A tyrosine on the C-terminal helix of profilin from Sordariomycetes lies in the middle of the site this nanobody covers, flanked by the N-terminal helix and both ends of the chain. All structures and binding outcomes here are computational predictions, and none comes from an experiment.

Target sequence: MSWQAYVDDSLVKSGHIDKAAIISVAGDSVWATSAGFTIKPEEMKNIANIVTGAAGASDKALAEGVHVGGERYVVFKSEDRSLYGRQGRTGILAVKTTQAILVGHYGEGVQAGNAAQTVEALADYLIKVGY

Starting nanobody: QVQLVESGGGLVQAGGTLKLSCAASGSIDLIYSLAWYRQAPGKQRELVASILFNGLTDYADSVKGRFTISKDNAENTLYLRMNSLKPEDTAVYYCKARLPLSYGGGDYWGQGTQVTVSS

A model of the two together, with the target as the first chain:
């Protein structure tokens, strides 16, 4: 069992997420990622600040958006452990667990709600089993 | 430290239906994935169907549309309902559980149950 299996089998294979990553909750290391899905170090740290509740981070994200892979997403939800952003008909989802942050991208033709449910369900499972 | 016990195998005529059960010694709601494998004499063990913690299923092409994997968390039991059985479905069927990394990440297998499909 590997961290890459969570990305590949429970996120991407769902059909609702086309690229995903799992990073440390501190935002400083990548545990697994899809081929070609590269989150820059400053982007990971920013995501971590937002989903862990660092002062002002959520408000700044809602006002200015977030960057993932160099692409800017307009944030439409930033509360508790979850950050949802969109870019046209595509979007990004970041959800914190106890030890990790799940980052998922959905492409055109995917309902954002289904993508969010897929990532949130894995987050719930990881928390339940101690991550 | 998960024990798995298969049951429900037997002899059935082609075109028939059979339902396999796999009882687990612990809560299956914490198990990452559950699966059925089969092994015919002289062949390698092959994946038949799998189900993840979130209900996502996968099937071998040879059984799609005929077999259905399901689980019951309250009964700690995995099922395989096999419809339209063919002689080539004859095999020993094994239940497999994969635990999350926090629980050691290991694979656990049952002893197998024989399914024989006669023409």
């Amino acid at each position: 069992m590997s961290w890459q299996a969570y990305v590949d089998d429970s996120l991407v294979k769902s059909g609702h997420i086309d690229k995903a990553a799992i990073i440390s909750v501190a935002g400083d290391s990548v545990w697994a990622t899809s081929a070609g899905f590269t989150i820059k170090p400053e982007e990971m740290k920013n995501i971590a600040n937002i989903v862990t509740g660092a002062a002002g981070a959520s408000d700044k994200a809602l006002a200015e958006g977030v960057h993932v892979g160099g692409e800017r997403y307009v944030v439409f939800k930033s509360e508790d452990r979850s950050l949802y952003g969109r870019q046209g008909r595509t979007g990004i989802l970041a959800v914190k667990t106890t030890q990790a942050i799940l980052v998922g991208h959905y492409g055109e033709g995917v309902q954002a709600g289904n993508a969010a449910q897929t990532v949130e369900a894995l987050a719930d499972y990881l928390i339940k089993v101690g991550y | 430290q998960v024990q798995l016990v298969e049951s429900g195998g037997g002899l059935v005529q082609a075109g028939g239906t059979l339902k396999l059960s796999c009882a687990a010694s612990g809560s299956i709601d914490l198990i990452y994935s559950l699966a059925w494998y089969r092994q015919a004499p002289g062949k390698q063990r092959e994946l038949v169907a799998s189900i993840l913690f979130n209900g996502l299923t996968d099937y071998a092409d040879s059984v799609k549309g005929r077999f259905t994997i399901s689980k019951d968390n309250a009964e700690n039991t995995l099922y395989l309902r096999m419809n339209s059985l063919k002689p080539e479905d004859t095999a020993v069927y094994y239940c497999k559980a994969r635990l999350p990394l926090s629980y050691g990440g290991g694979d656990y297998w049952g002893q197998g149950t024989q399914v024989t499909v006669s023409s």

That tyrosine is the target's Tyr125. Numbering runs sequentially along each chain and follows no antibody scheme. Every substitution is in the nanobody and is made on the baseline, the best design so far.

## Phe53Leu

Phe53 in CDR2 rests against the target's Ser10, Leu122 and Tyr125, spanning both helices. With leucine here, the variant underperforms the starting design by a wide margin in silico. No reliable binding pose emerges, possibly because leucine lacks the reach and flat face needed to bridge the helices.

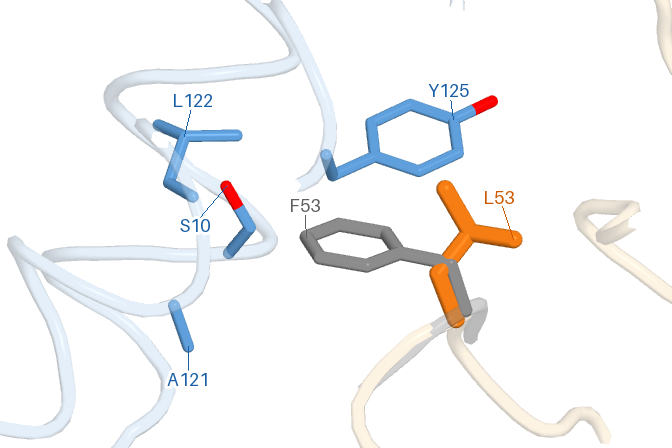
Phe53Leu laid onto the earlier pose, with the old side chain gray, the new one orange, and target Ser10, Ala121, Leu122 and Tyr125 blue. Only one of the repeated predictions is pictured each time, with dashes for its possible hydrogen bonds; some don't hold up in repeat predictions, and the text doesn't count them.

## Tyr103Asp

Aspartate replaces CDR3's Tyr103, which touches the target's Val129. The variant roughly matches the baseline in silico and is not kept. Asp103 has no stable partner, and contacts elsewhere shift: the binder's Leu30 and Phe53 gain target Val129 and Ala121, while losses include the salt bridge from Asp29 to target Lys128. The ring at 103 appears dispensable.

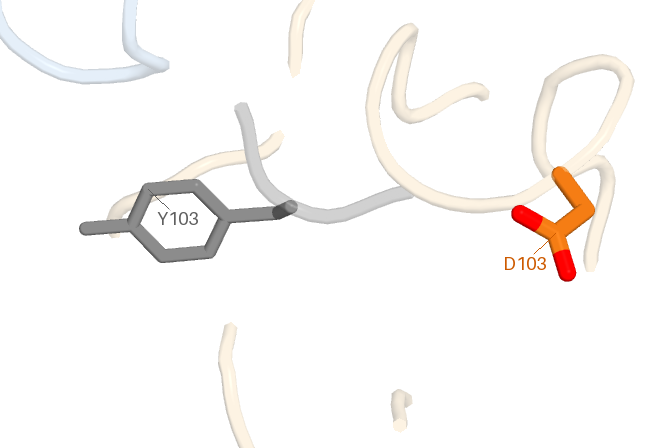
Tyr103Asp, with the old binder laid onto the new pose and no target residue near enough to draw.

## Asp29Ser

Asp29 in CDR1 makes both a salt bridge and a backbone hydrogen bond to the target's Lys128. Serine leaves performance in silico about level, so the baseline stands. The hydrogen bond survives without the salt bridge, suggesting that the charge pair adds little.

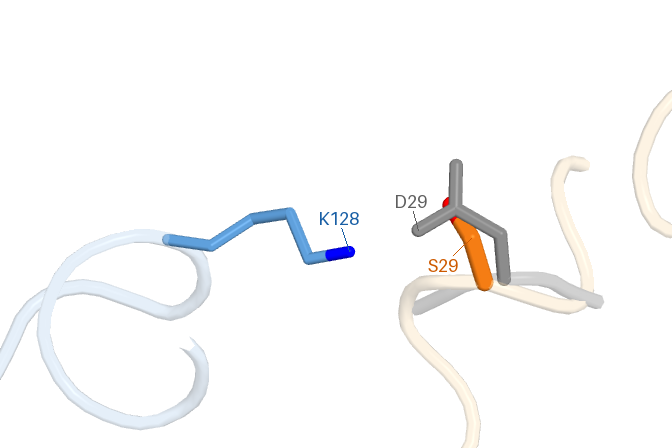
Asp29Ser beside target Lys128.

## Tyr32Phe

This substitution removes the hydroxyl from CDR1's Tyr32, which lies against the target's Met1, Tyr6 and Tyr125 and hydrogen-bonds to Tyr125 through its backbone. The variant outperforms the baseline in silico and replaces it.

Phe32 keeps those contacts and adds target Asp9, while the backbone of the binder's Leu101 gains a hydrogen bond to target Tyr6. Burying a hydroxyl without a good partner is costly, so the plain ring may settle more easily against the N-terminal helix.

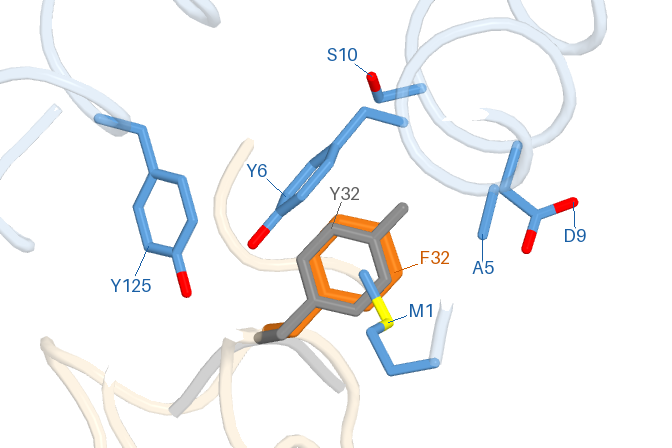
Tyr32Phe among target Met1, Tyr6, Asp9, Ser10 and Tyr125.

## Pro100Val

Valine takes the place of Pro100, a CDR3 residue touching the target's Tyr125 and Val129. In silico, the result underperforms badly and is dropped. The complex cannot be modelled with confidence. Proline restricts the backbone, and may hold the loop in a shape that valine cannot maintain.

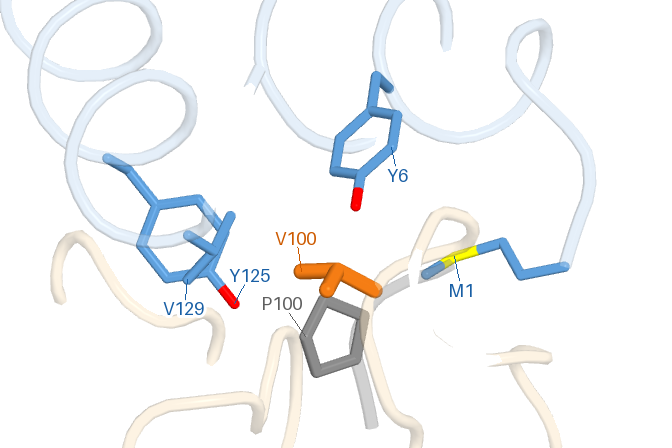
Pro100Val with target Met1, Tyr6, Tyr125 and Val129.

## Asp29Ser/Ile31Phe

Two CDR1 residues change together: Asp29, paired with the target's Lys128, and Ile31, which only grazes target Tyr125. This variant outperforms the baseline in silico, and both substitutions carry forward.

Ser29 retains the backbone hydrogen bond, Phe31 still just brushes Tyr125, and the binder's Phe32 loses its packing against that tyrosine. These contacts do not explain the gain. Asp29Ser was neutral earlier, which hints at a role for Phe31, but Ile31Phe is not tested alone.

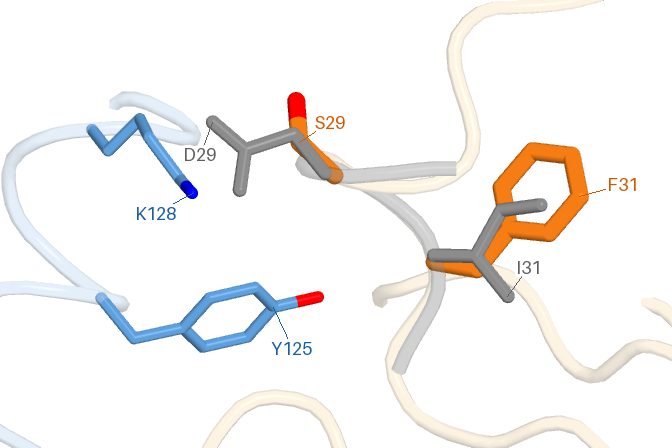
Asp29Ser/Ile31Phe near target Tyr125 and Lys128.

## Arg98Asn

Arg98 in CDR3 leans on the target's Met1. Shortened to asparagine, it yields a variant that underperforms in silico, so arginine stays. Asn98 finds no lasting contact, and the binder's Gly105 loses a backbone hydrogen bond with Met1. Pro100 also leaves target Tyr125, although Ser102 gains a hydrogen bond to target Tyr131. Arginine's length probably helps seat CDR3 against the target's N-terminus.

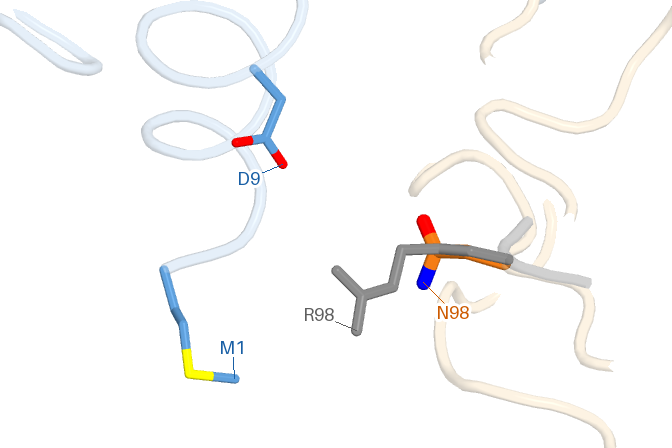
Arg98Asn with target Met1 and Asp9.

## Leu101Ile

Leu101 in CDR3 sits among the target's Met1, Ser2, Trp3 and Tyr6, with a backbone hydrogen bond to Tyr6. The isoleucine variant outperforms in silico and becomes the baseline.

Ile101 preserves all of this and also reaches target Tyr131, a contact leucine made in the starting design but lacked in the preceding baseline. Branching closer to the backbone may better fit the aromatic pocket where the target's two ends meet.

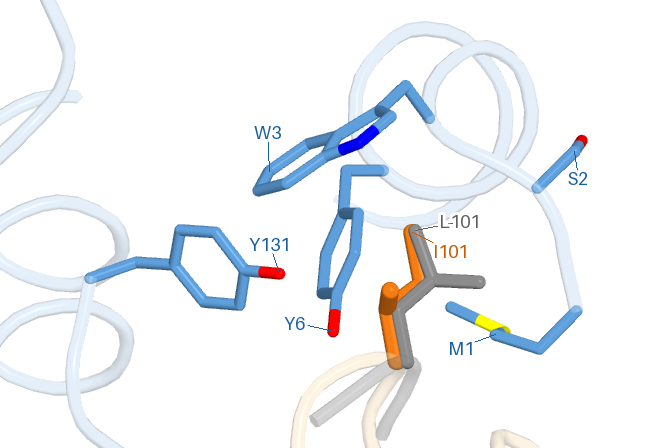
Leu101Ile among target Met1, Ser2, Trp3, Tyr6 and Tyr131.

## Arg98Tyr

The binder's Arg98, still against target Met1, now becomes tyrosine. This variant falls far short, underperforming in silico, and is set aside with no dependable pose. Since neither a short amide nor a bulky ring stands in for arginine, its flexible reach, its charge or both may matter.

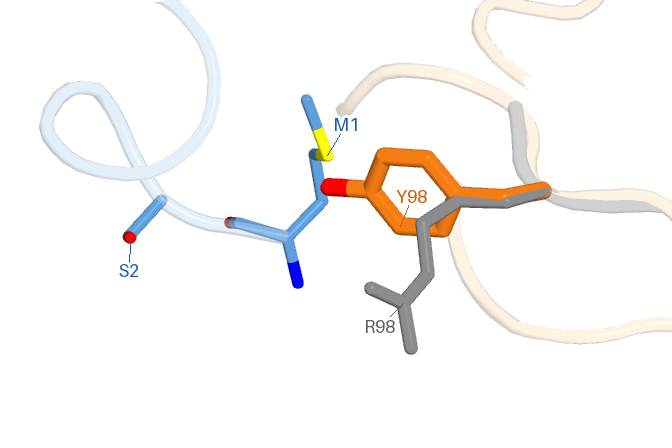
Arg98Tyr laid onto the earlier pose, beside target Met1 and Ser2.

## Leu30Arg

Leu30 in CDR1 lies along the target's Lys128, and its backbone hydrogen-bonds to target Tyr125. Arginine at this position underperforms severely in silico, leaving the baseline unchanged. The nanobody's placement becomes uncertain. A positive charge beside Lys128 is plausibly repelled, whereas leucine can rest on the lysine's hydrocarbon stem.

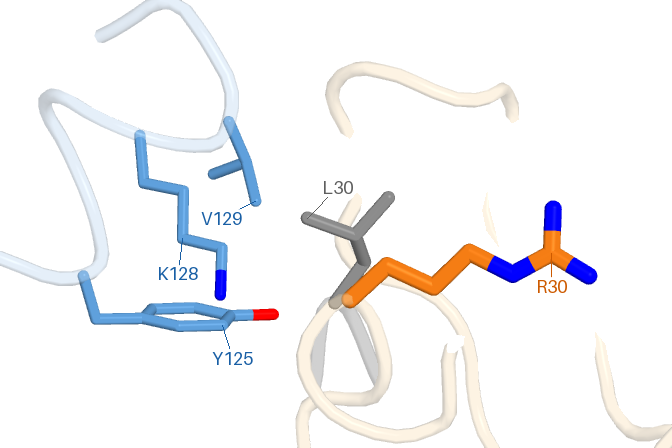
Leu30Arg with target Tyr125, Lys128 and Val129.

## Leu56Asn/Ser102Arg

Leu56 in CDR2 touches the target's Ser14, while Ser102 in CDR3 hydrogen-bonds to the backbone of target Val129 and contacts Tyr131. Changing them to asparagine and arginine makes the design underperform heavily in silico, and neither is kept.

Asn56 scarcely reaches Ser14, and the binder's Leu52 loses target Asp9. Arg102 lies against target Gly130 and Tyr131, with a backbone hydrogen bond to the latter, but the bond to Val129 is gone. Either substitution could be responsible.

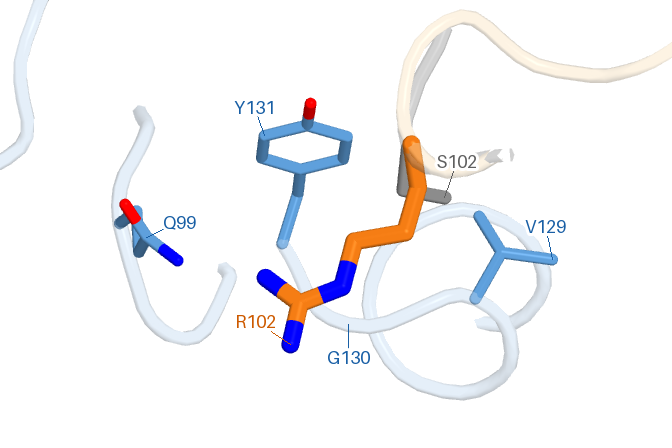
Ser102Arg with target Gln99, Val129, Gly130 and Tyr131.

## Leu30Met/Phe53Leu

Methionine replaces Leu30, next to the target's Tyr125 and Lys128, and leucine replaces Phe53, on target Ser10, Leu122 and Tyr125. The pair greatly underperforms in silico and is discarded, giving no trustworthy pose. Phe53Leu alone did similar damage and may be explanation enough, so methionine's own effect is unknown.

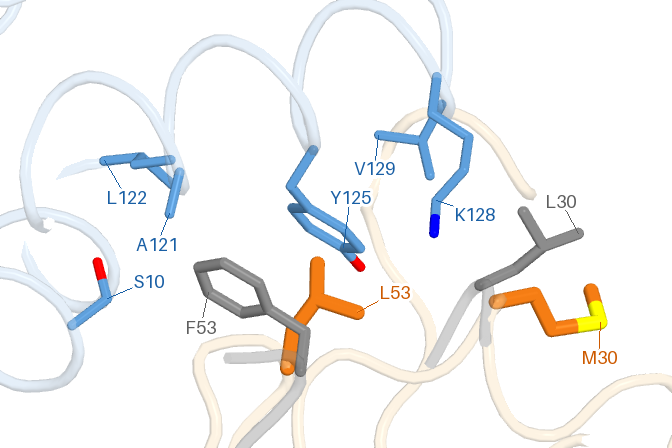
Leu30Met/Phe53Leu laid onto the earlier pose, near target Ser10, Leu122, Tyr125 and Lys128.

## Ser102Glu

Here Ser102 alone changes, putting glutamate at the position that meets the target's Val129 backbone and Tyr131. By a large margin, the variant underperforms in silico, and serine remains.

Glu102 touches both residues but makes no hydrogen bond, and the binder's Phe32 loses target Ser10. Both replacements at 102 forfeit the bond to Val129, suggesting that a small hydrogen-bond donor suits this spot.

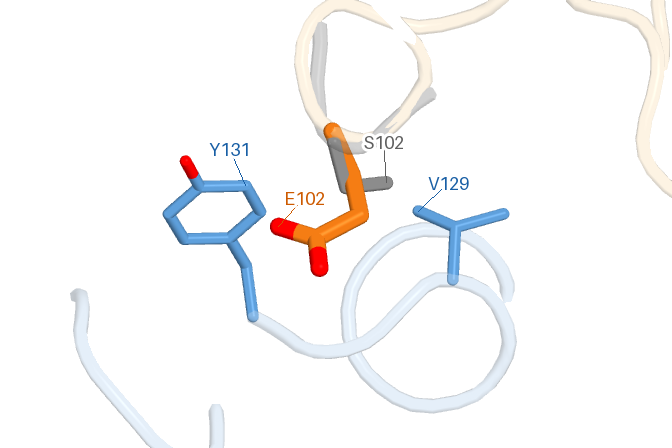
Ser102Glu beside target Val129 and Tyr131.

## Pro100Met

Pro100, against the target's Tyr125 and Val129, is exchanged for methionine. The design underperforms sharply in silico and is not adopted. No convincing pose is found. With both branched and flexible hydrophobic replacements faring poorly, proline's ring and backbone constraint seem more important than hydrophobicity alone.

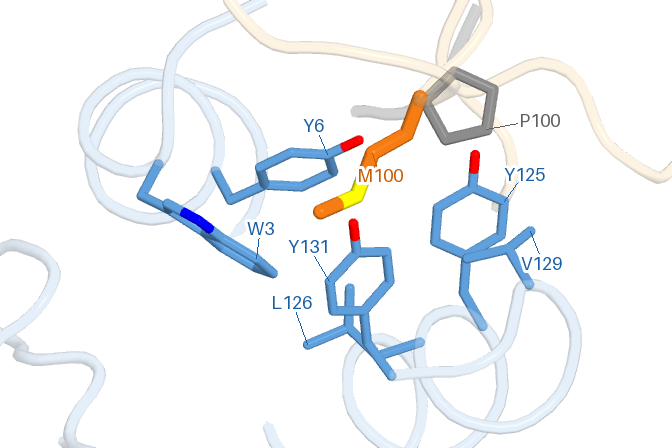
Pro100Met among target Trp3, Tyr6, Tyr125, Leu126, Val129 and Tyr131.

## Phe31Val/Asp58Trp

Valine replaces Phe31, which skims the target's Tyr125, and tryptophan replaces CDR2's Asp58, which forms a salt bridge with target Lys13. The combination underperforms in silico, so the baseline holds. Val31 remains at the margin of Tyr125, and Trp58 has no consistent partner. The lost charge pair is a plausible cause, but cannot be separated from the loss of the ring at 31.

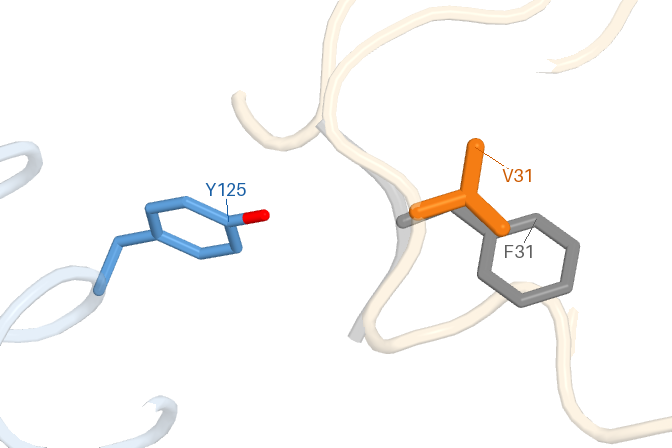
Phe31Val near target Tyr125.

## The resulting design

The best design carries Asp29Ser/Ile31Phe/Tyr32Phe/Leu101Ile. It far outperforms the starting nanobody in silico, and its interface is predicted with confidence.

Final sequence: QVQLVESGGGLVQAGGTLKLSCAASGSISLFFSLAWYRQAPGKQRELVASILFNGLTDYADSVKGRFTISKDNAENTLYLRMNSLKPEDTAVYYCKARLPISYGGGDYWGQGTQVTVSS

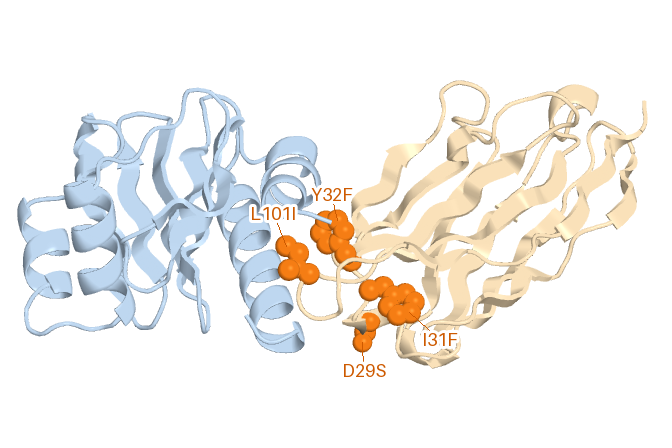
The final complex, with profilin pale blue, the nanobody pale orange, and side chains that differ from the start as orange spheres.

The predictions favor a closely fitted, largely hydrophobic surface across profilin's terminal helices. On the binder, that means phenylalanine at 53 to span target Ser10, Leu122 and Tyr125, phenylalanine over tyrosine at 32, and isoleucine at 101 between target Trp3, Tyr6 and Tyr131. CDR3 does best with Arg98 on target Met1, a rigid Pro100, and a small Ser102 bonded to the backbone of target Val129.

In CDR1, the models favor Leu30 beside target Lys128, while position 29 needs no charge to keep its backbone hydrogen bond. Support for the binder's Phe31, Leu56 and Asp58 is less direct, coming only from paired substitutions. The changes to avoid, by these predictions, are trading the ring at 53 for leucine, replacing Pro100 or Arg98, and placing long charged side chains at 30 or 102.